Shaping a minibinder against a CipC-like protein from Puccinia

The surface covered by the binder was largely helical, with small and hydrophobic side chains running between charged ones. It belonged to the CipC-like antibiotic response protein of Puccinia, possibly a single domain of it. Every structure and binding outcome here was computed, and none was measured.

Target sequence: MGFFDHESEERKQYEDFNDFAPIREHKSKISHELISGAAAYEAAKSWEDHKKRNGEPEDHAKAKEIAAGIAGAFVDRMVETHGLDYIDREKAKREARERVESAIDSNGY

Starting binder, two helices in 65 residues: SSKERYRRSLKAMIRLLEAVIRRLERIIKEGEEKGDDPIIVAILKQFLKDTKESLKETKEELAAV

Co-folded model of the target and the binder:
């Protein structure tokens, strides 16, 4: 489950947005932005759990690699789960990875 | 009309962005109160900042139409 959990206000609002048949550019832009941000958030939560189970990574670069991989996987999952074939999946993955990597850099890994 | 559809699309974007902002503000507030991992809070704050900028841009675009 995640940021767009079934029955959440955000999920309902996303469904309403799509029901209004928005123009393709708007649909792509907002889905892209929301998916990349949500994936980064979910990756950070999963990353925290990974550290608790496996310990701190060997170095800063490894921490970023693991967390970025998790972020990419969440983008794939969200695209597949919500049928978001119309977004640029690779761009969304890049942006999600960048958010996680930047947060790790800023917060001392 | 095409203009009406365009305006309707922007209004739908605004509603969605506002809902996302409300959720992010709640999660951030709860995370700070619970002492969540600073990395998680930082990601949420950047997501909120980006989403607010998108909302501002979308409202400006709607006003210009």
């Amino acid at each position: 489950m995640g940021f767009f959990d079934h029955e959440s206000e955000e999920r309902k609002q996303y469904e309403d947005f799509n029901d209004f048949a928005p123009i393709r550019e708007h649909k792509s832009k907002i889905s892209h932005e929301l998916i990349s941000g949500a994936a980064a958030y979910e990756a950070a939560k999963s990353w925290e759990d990974h550290k608790k189970r496996n310990g701190e990574p060997e170095d800063h670069a490894k921490a970023k690699e693991i967390a970025a991989g998790i972020a990419g996987a969440f983008v794939d999952r969200m695209v597949e789960t919500h049928g978001l074939d119309y977004i640029d999946r690779e761009k969304a993955k890049r942006e999600a990875r960048e958010r996680v990597e930047s947060a790790i850099d800023s917060n001392g890994y | 009309s095409s203009k009406e559809r365009y305006r309707r699309s922007l209004k739908a974007m605004i509603r969605l962005l506002e809902a996302v902002i409300r959720r992010l503000e709640r999660i951030i507030k709860e995370g700070e109160e619970k002492g969540d991992d600073p990395i998680i809070v930082a990601i949420l704050k950047q997501f909120l900042k980006d989403t607010k900028e998108s909302l501002k841009e979308t409202k400006e675009e709607l006003a210009a139409v």

Each candidate was made from, and compared with, the best design so far, which we call the reference.

1. We began with methionine 13 to tyrosine and alanine 19 to arginine. Met13 had rested on the target's Phe17, His26 and Ile30, and Ala19 on its Gln13. The predicted call was far worse. No reliable pose emerged; either larger side chain may have crowded the interface.

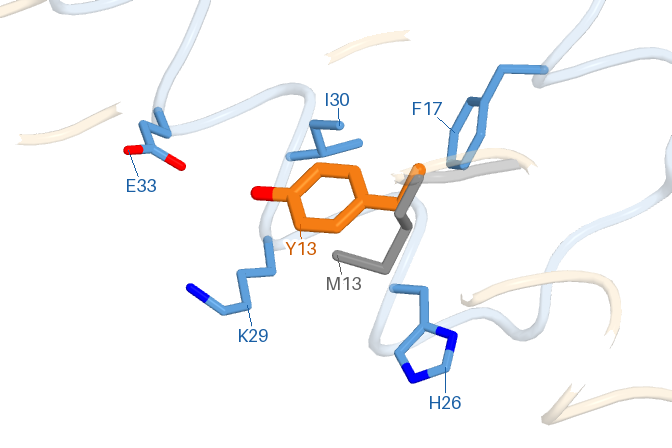
Methionine 13 to tyrosine, overlaid on the earlier pose near target Phe17, His26 and Ile30, with the old side chain gray, the new orange and target residues blue. Only one of the repeated predictions is pictured each time, with dashes for its possible hydrogen bonds; the discussion ignores those that don't recur across predictions.

2. Next came tyrosine 6 to isoleucine and isoleucine 43 to glutamate. Tyr6 had touched target Ile23 and His26, while Ile43 sat among target Ala40, Tyr41, Val100 and Ala103. The computed effect was strongly unfavorable for binding. The model could not place this binder with confidence, plausibly because a charge had entered a hydrophobic patch.

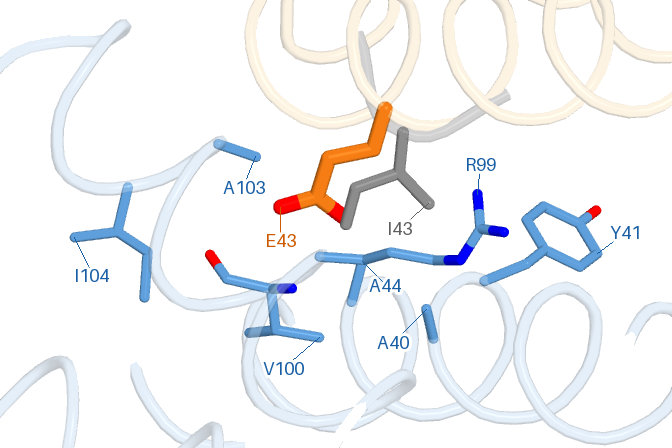
Isoleucine 43 to glutamate, overlaid on the earlier pose near target Ala40, Tyr41 and Val100.

3. Arginine 23 to lysine changed a residue that lay against target Phe3, hydrogen-bonded to its backbone and formed a salt bridge with target Glu10. Against this target, it was predicted to be favorable, and became the reference. Lysine kept all those interactions and nearby contacts shifted little, leaving the gain unexplained.

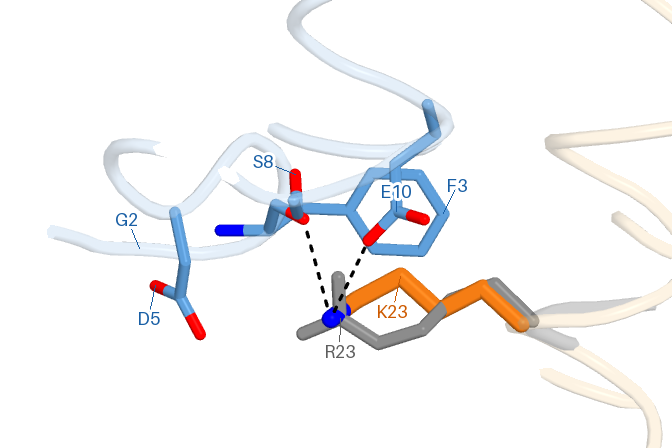
Arginine 23 to lysine, beside target Phe3 and Glu10.

4. Leucine 17 to asparagine came with leucine 44 to methionine; the leucines had covered target Ile30 and Tyr41, respectively. After these substitutions, the binder was expected to bind more loosely. Met44 still reached Tyr41, but Asn17 only grazed target Ile30 and Leu34, suggesting that a small polar group covered them poorly.

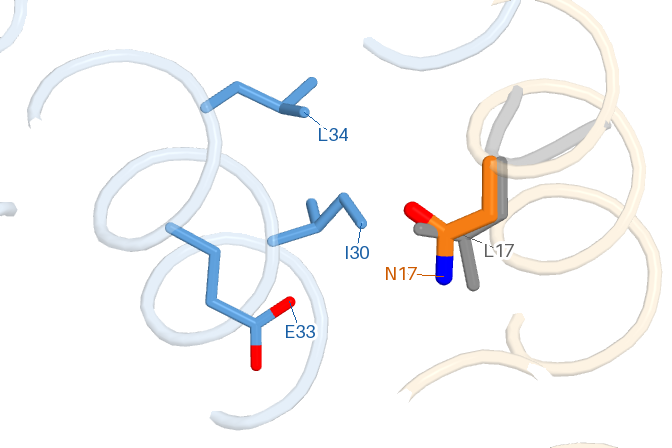
Leucine 17 to asparagine, near target Ile30 and Leu34.

5. Then came leucine 16 to glutamate and arginine 22 to leucine. Leu16 had nestled among target Gln13, Tyr14, Phe17, Ile30 and Leu34, and Arg22 had paired with target Glu9. When it came to this pair, modelled binding got much worse. The binder shifted and neither new residue held a contact, so lost hydrophobic packing, the lost salt bridge or both could have been responsible.

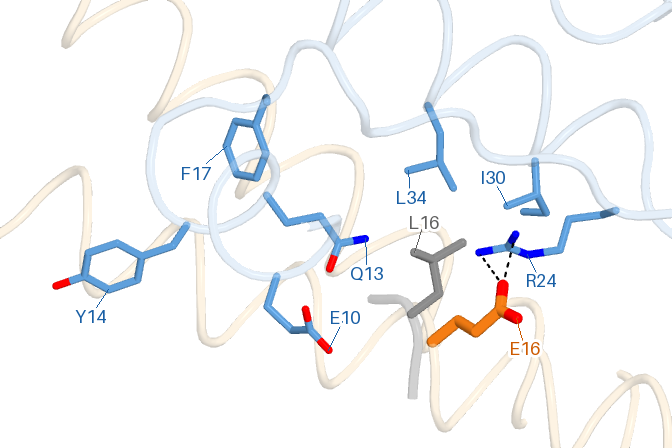
Leucine 16 to glutamate, near target Tyr14, Phe17 and Leu34.

6. Phenylalanine 47 to isoleucine replaced a ring spanning target Phe3, Leu34 and Gly37. For this binder, the substitution greatly hindered predicted binding. Isoleucine kept only Gly37. A glycine leaves a hollow on a helix, which a broad ring probably filled better than a short, branched chain.

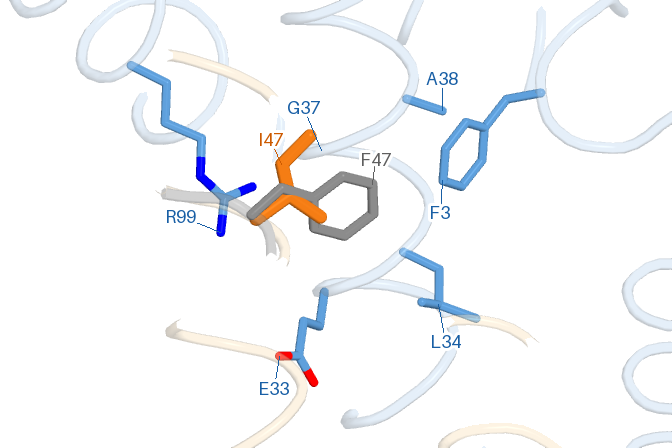
Phenylalanine 47 to isoleucine, near target Phe3, Leu34 and Gly37.

7. Lysine 23 to threonine revisited the contact with target Phe3 and Glu10. The computed call was far worse, and no dependable pose was found. Threonine presumably lacked the reach and positive charge that lysine and arginine shared.

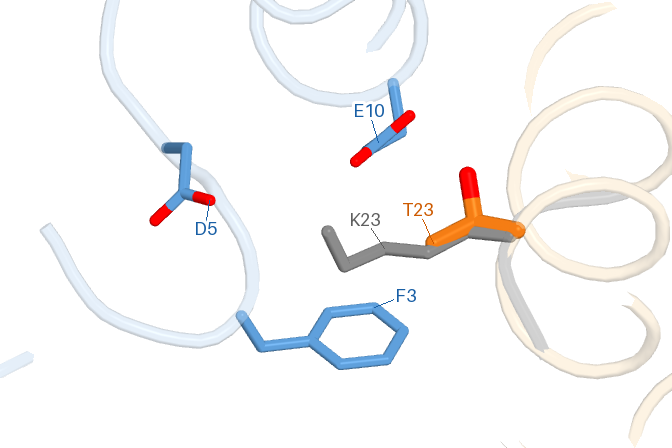
Lysine 23 to threonine, overlaid on the earlier pose near target Phe3 and Glu10.

8. Arginine 15 to histidine accompanied serine 54 to tyrosine. Arg15 had just brushed target Gln13, and Ser54 had hydrogen-bonded to target Glu33. The predicted effect on binding was unfavorable. His15 stayed peripheral, while Tyr54 leaned on target Lys29, Ile30 and Glu33 without the hydrogen bond, perhaps a poor exchange.

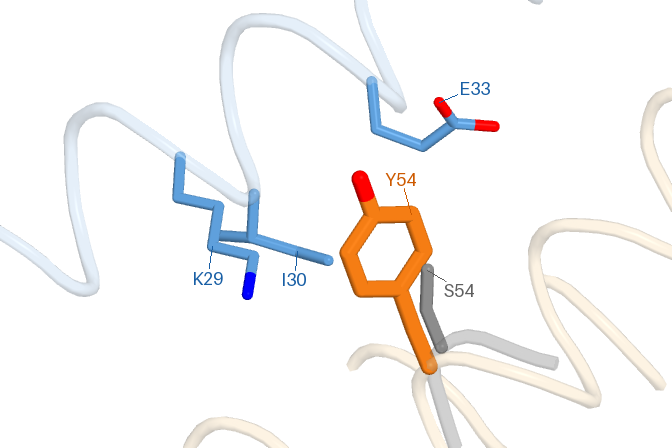
Serine 54 to tyrosine, beside target Lys29, Ile30 and Glu33.

9. Proline 38 to leucine was paired with isoleucine 40 to valine. Pro38 had skimmed target Asn107, and Ile40 had met target Tyr41, Ala44 and Lys45. The pair had essentially no modelled effect on binding to the target, so the reference stood. Leu38 remained marginal and valine kept the same partners, apparently supplying enough hydrophobic bulk.

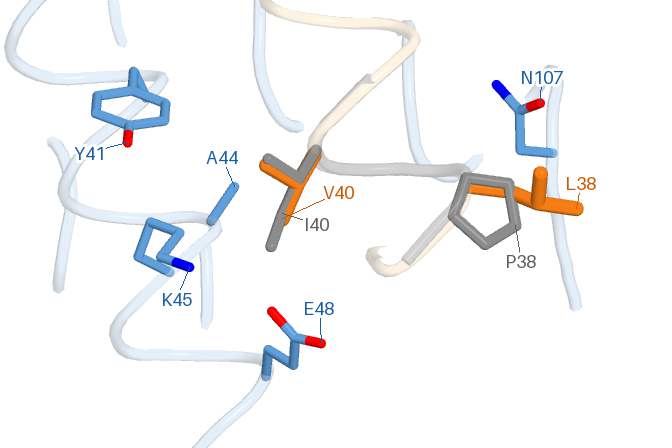
Isoleucine 40 to valine and proline 38 to leucine, near target Tyr41, Ala44, Lys45 and Asn107.

10. Serine 9 to glutamate came with alanine 42 to phenylalanine. Ser9 had touched target Pro22 and Ile23 and hydrogen-bonded to target His26; Ala42 had scarcely reached target Ala103 and Asn107. Afterwards the binder was predicted to bind tighter, and both were carried forward. Glu9 met target Phe20 and formed a salt bridge with target Arg24, while Phe42 covered target Ala103, Ser106 and Asn107. Either the charge pair or the added surface could have helped.

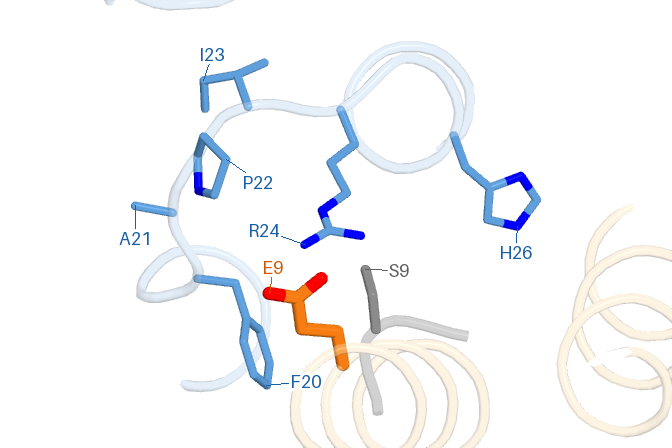
Serine 9 to glutamate, near target Phe20, Arg24 and His26.

11. Next were alanine 19 to histidine and isoleucine 39 to tryptophan. Ala19 now lay against target Glu9 and Glu10, and Ile39 against target Ala103, Ile104 and Asn107. With this pair, computed binding got worse. His19 touched target Glu9 and Gln13, and Trp39 added target Ala44, Trp47 and a hydrogen bond to target Glu48. However, the binder's Asp37 lost its salt bridge to target Lys51, so the extra bulk may have disturbed its neighbors.

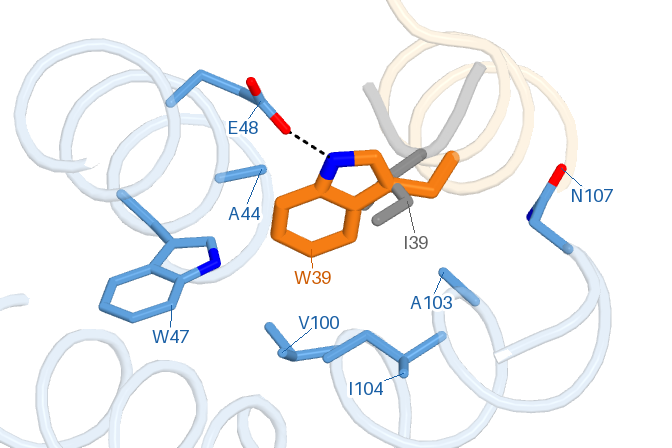
Isoleucine 39 to tryptophan, near target Trp47, Glu48 and Ile104.

12. Leucine 16 to aspartate joined phenylalanine 42 to tyrosine. Leu16 had contacted target Gln13, Tyr14, Phe17 and Leu34, and Phe42 target Ala103, Ser106 and Asn107. For this binder, they were predicted to hinder binding. Asp16 paired with target Arg24 and Tyr42 hydrogen-bonded to target Ser102 and Ser106, but the pose moved. As with glutamate at position 16, losing leucine's packing was a likely cost.

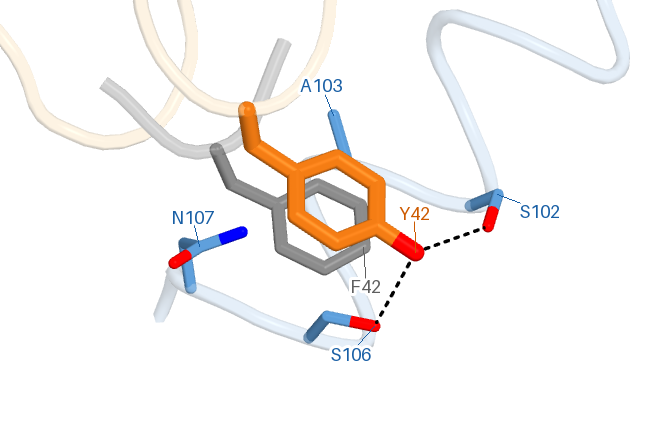
Phenylalanine 42 to tyrosine, beside target Ser102, Ser106 and Asn107.

13. Leucine 10 to glutamine came with isoleucine 39 to proline. Leu10 had only glanced off target His26, whereas Ile39 rested on target Ala103, Ile104 and Asn107. The modelled call was far worse. No trustworthy pose resulted; proline may have removed packing or distorted the start of the second helix, though glutamine could have contributed.

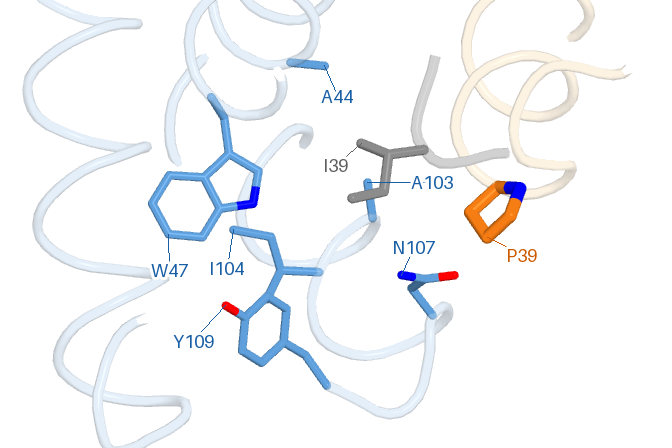
Isoleucine 39 to proline, near target Ala103, Ile104 and Asn107.

14. Lysine 34 to arginine altered a binder residue with no lasting target contact. The predicted effect was neutral for binding, and the reference stayed. Arginine made no lasting contact either, consistent with a position outside the interface.

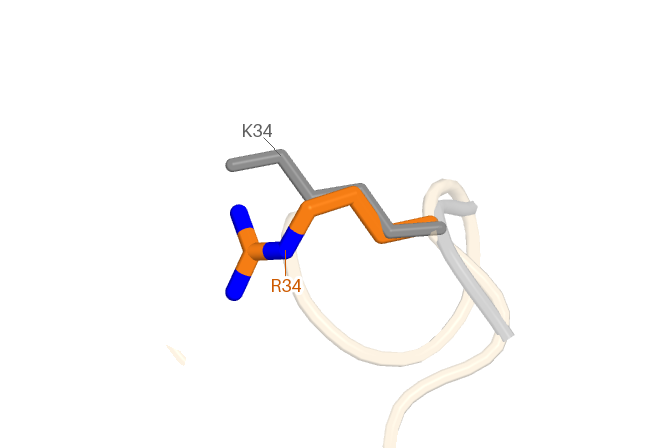
Lysine 34 to arginine, with no target residue close enough to draw.

15. Glutamate 9 to leucine accompanied phenylalanine 47 to histidine. Glu9 had engaged target Phe20 and Arg24, and Phe47 target Phe3, Leu34 and Gly37. Toward the target, the pair was computed to be unfavorable. Leu9 touched target Phe17 and Phe20 but gave up the salt bridge, while His47 kept Leu34 and Gly37 but lost Phe3. Either loss might have mattered.

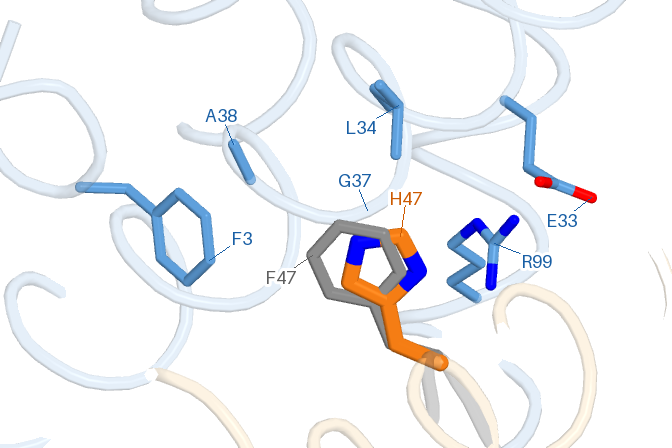
Phenylalanine 47 to histidine, near target Phe3, Leu34 and Gly37.

16. Arginine 8 to methionine came with leucine 24 to histidine. Arg8 had lightly touched target Phe20, and Leu24 had sat against target Phe3. After these substitutions, the binder was expected to bind far more loosely. Met8 settled onto Phe20, but His24 held no target contact, making the loss of hydrophobic leucine the likelier cause.

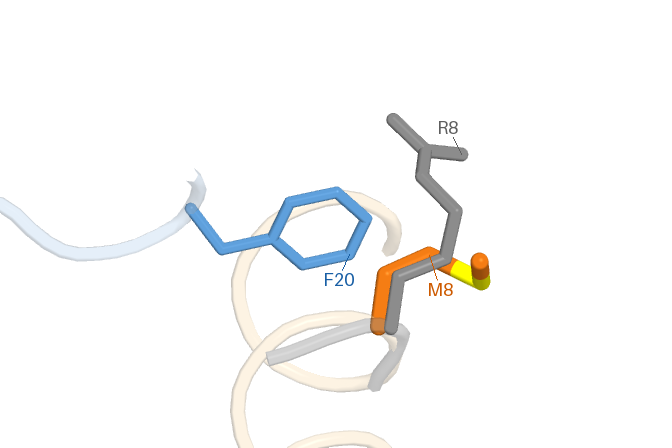
Arginine 8 to methionine, beside target Phe20.

17. Isoleucine 27 to leucine was combined with glutamate 61 to methionine. Ile27 had leaned on target Tyr41, while Glu61 had no stable partner on the target. As for this pair, predicted binding got better, and both were kept. Leu27 retained Tyr41 and Met61 reached target His26. The new packing or leucine's stronger helix preference may have helped.

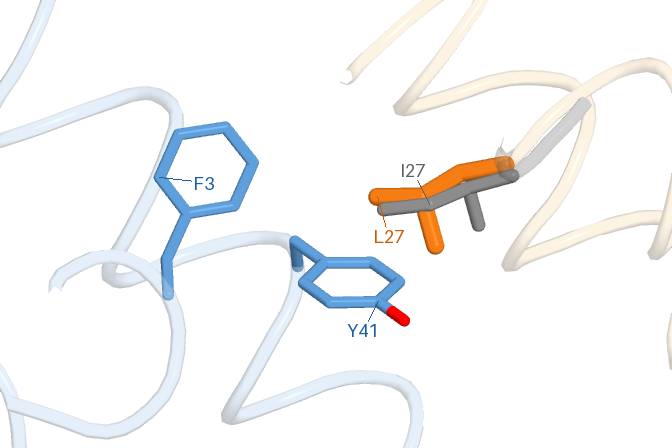
Isoleucine 27 to leucine, near target Phe3 and Tyr41.

That candidate was the best overall, with a confidently modelled interface and predicted binding far better than at the start. It carried Glu9, Lys23, Leu27, Phe42 and Met61.

Final sequence: SSKERYRRELKAMIRLLEAVIRKLERLIKEGEEKGDDPIIVFILKQFLKDTKESLKETKEMLAAV

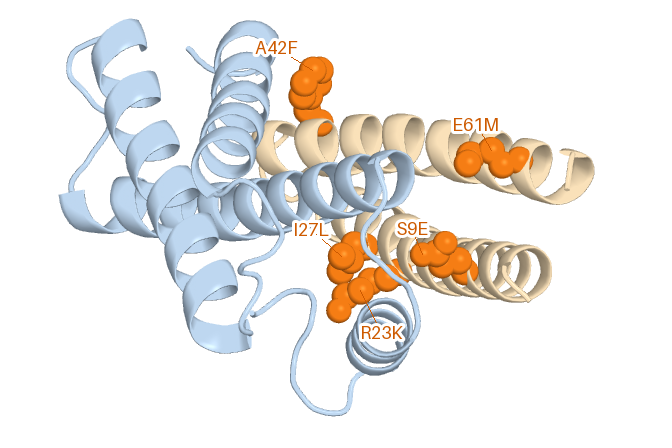
The final complex, with the target pale blue, the binder pale orange and side chains differing from the start as orange spheres.

So what did this target want? The predictions favored hydrophobic coverage of its helices: binder Leu16, Leu17 and Val20 over target Ile30 and Leu34, Phe47 over target Leu34 and Gly37, and aliphatic residues at binder positions 27, 39, 40, 43 and 44 along target Tyr41, Ala44, Ala103 and Ile104. At the edges, the best design placed Phe42 by target Asn107, and Met13 and Met61 on target His26.

Polar partners framed that core, with binder Asp37, Asp50 and Ser54 meeting target Lys51, Arg99 and Glu33, respectively. The predictions also favored a long, positive side chain at binder position 23, preferably lysine, although it held no steady contact in the final model.

They argued against shortening Lys23 to threonine or replacing the Phe47 ring. More tentatively, since these substitutions came in pairs, they disfavored polar or charged residues at binder positions 16, 17, 24 and 43, proline at 39, and extra bulk at 13, 19, 39 and 54.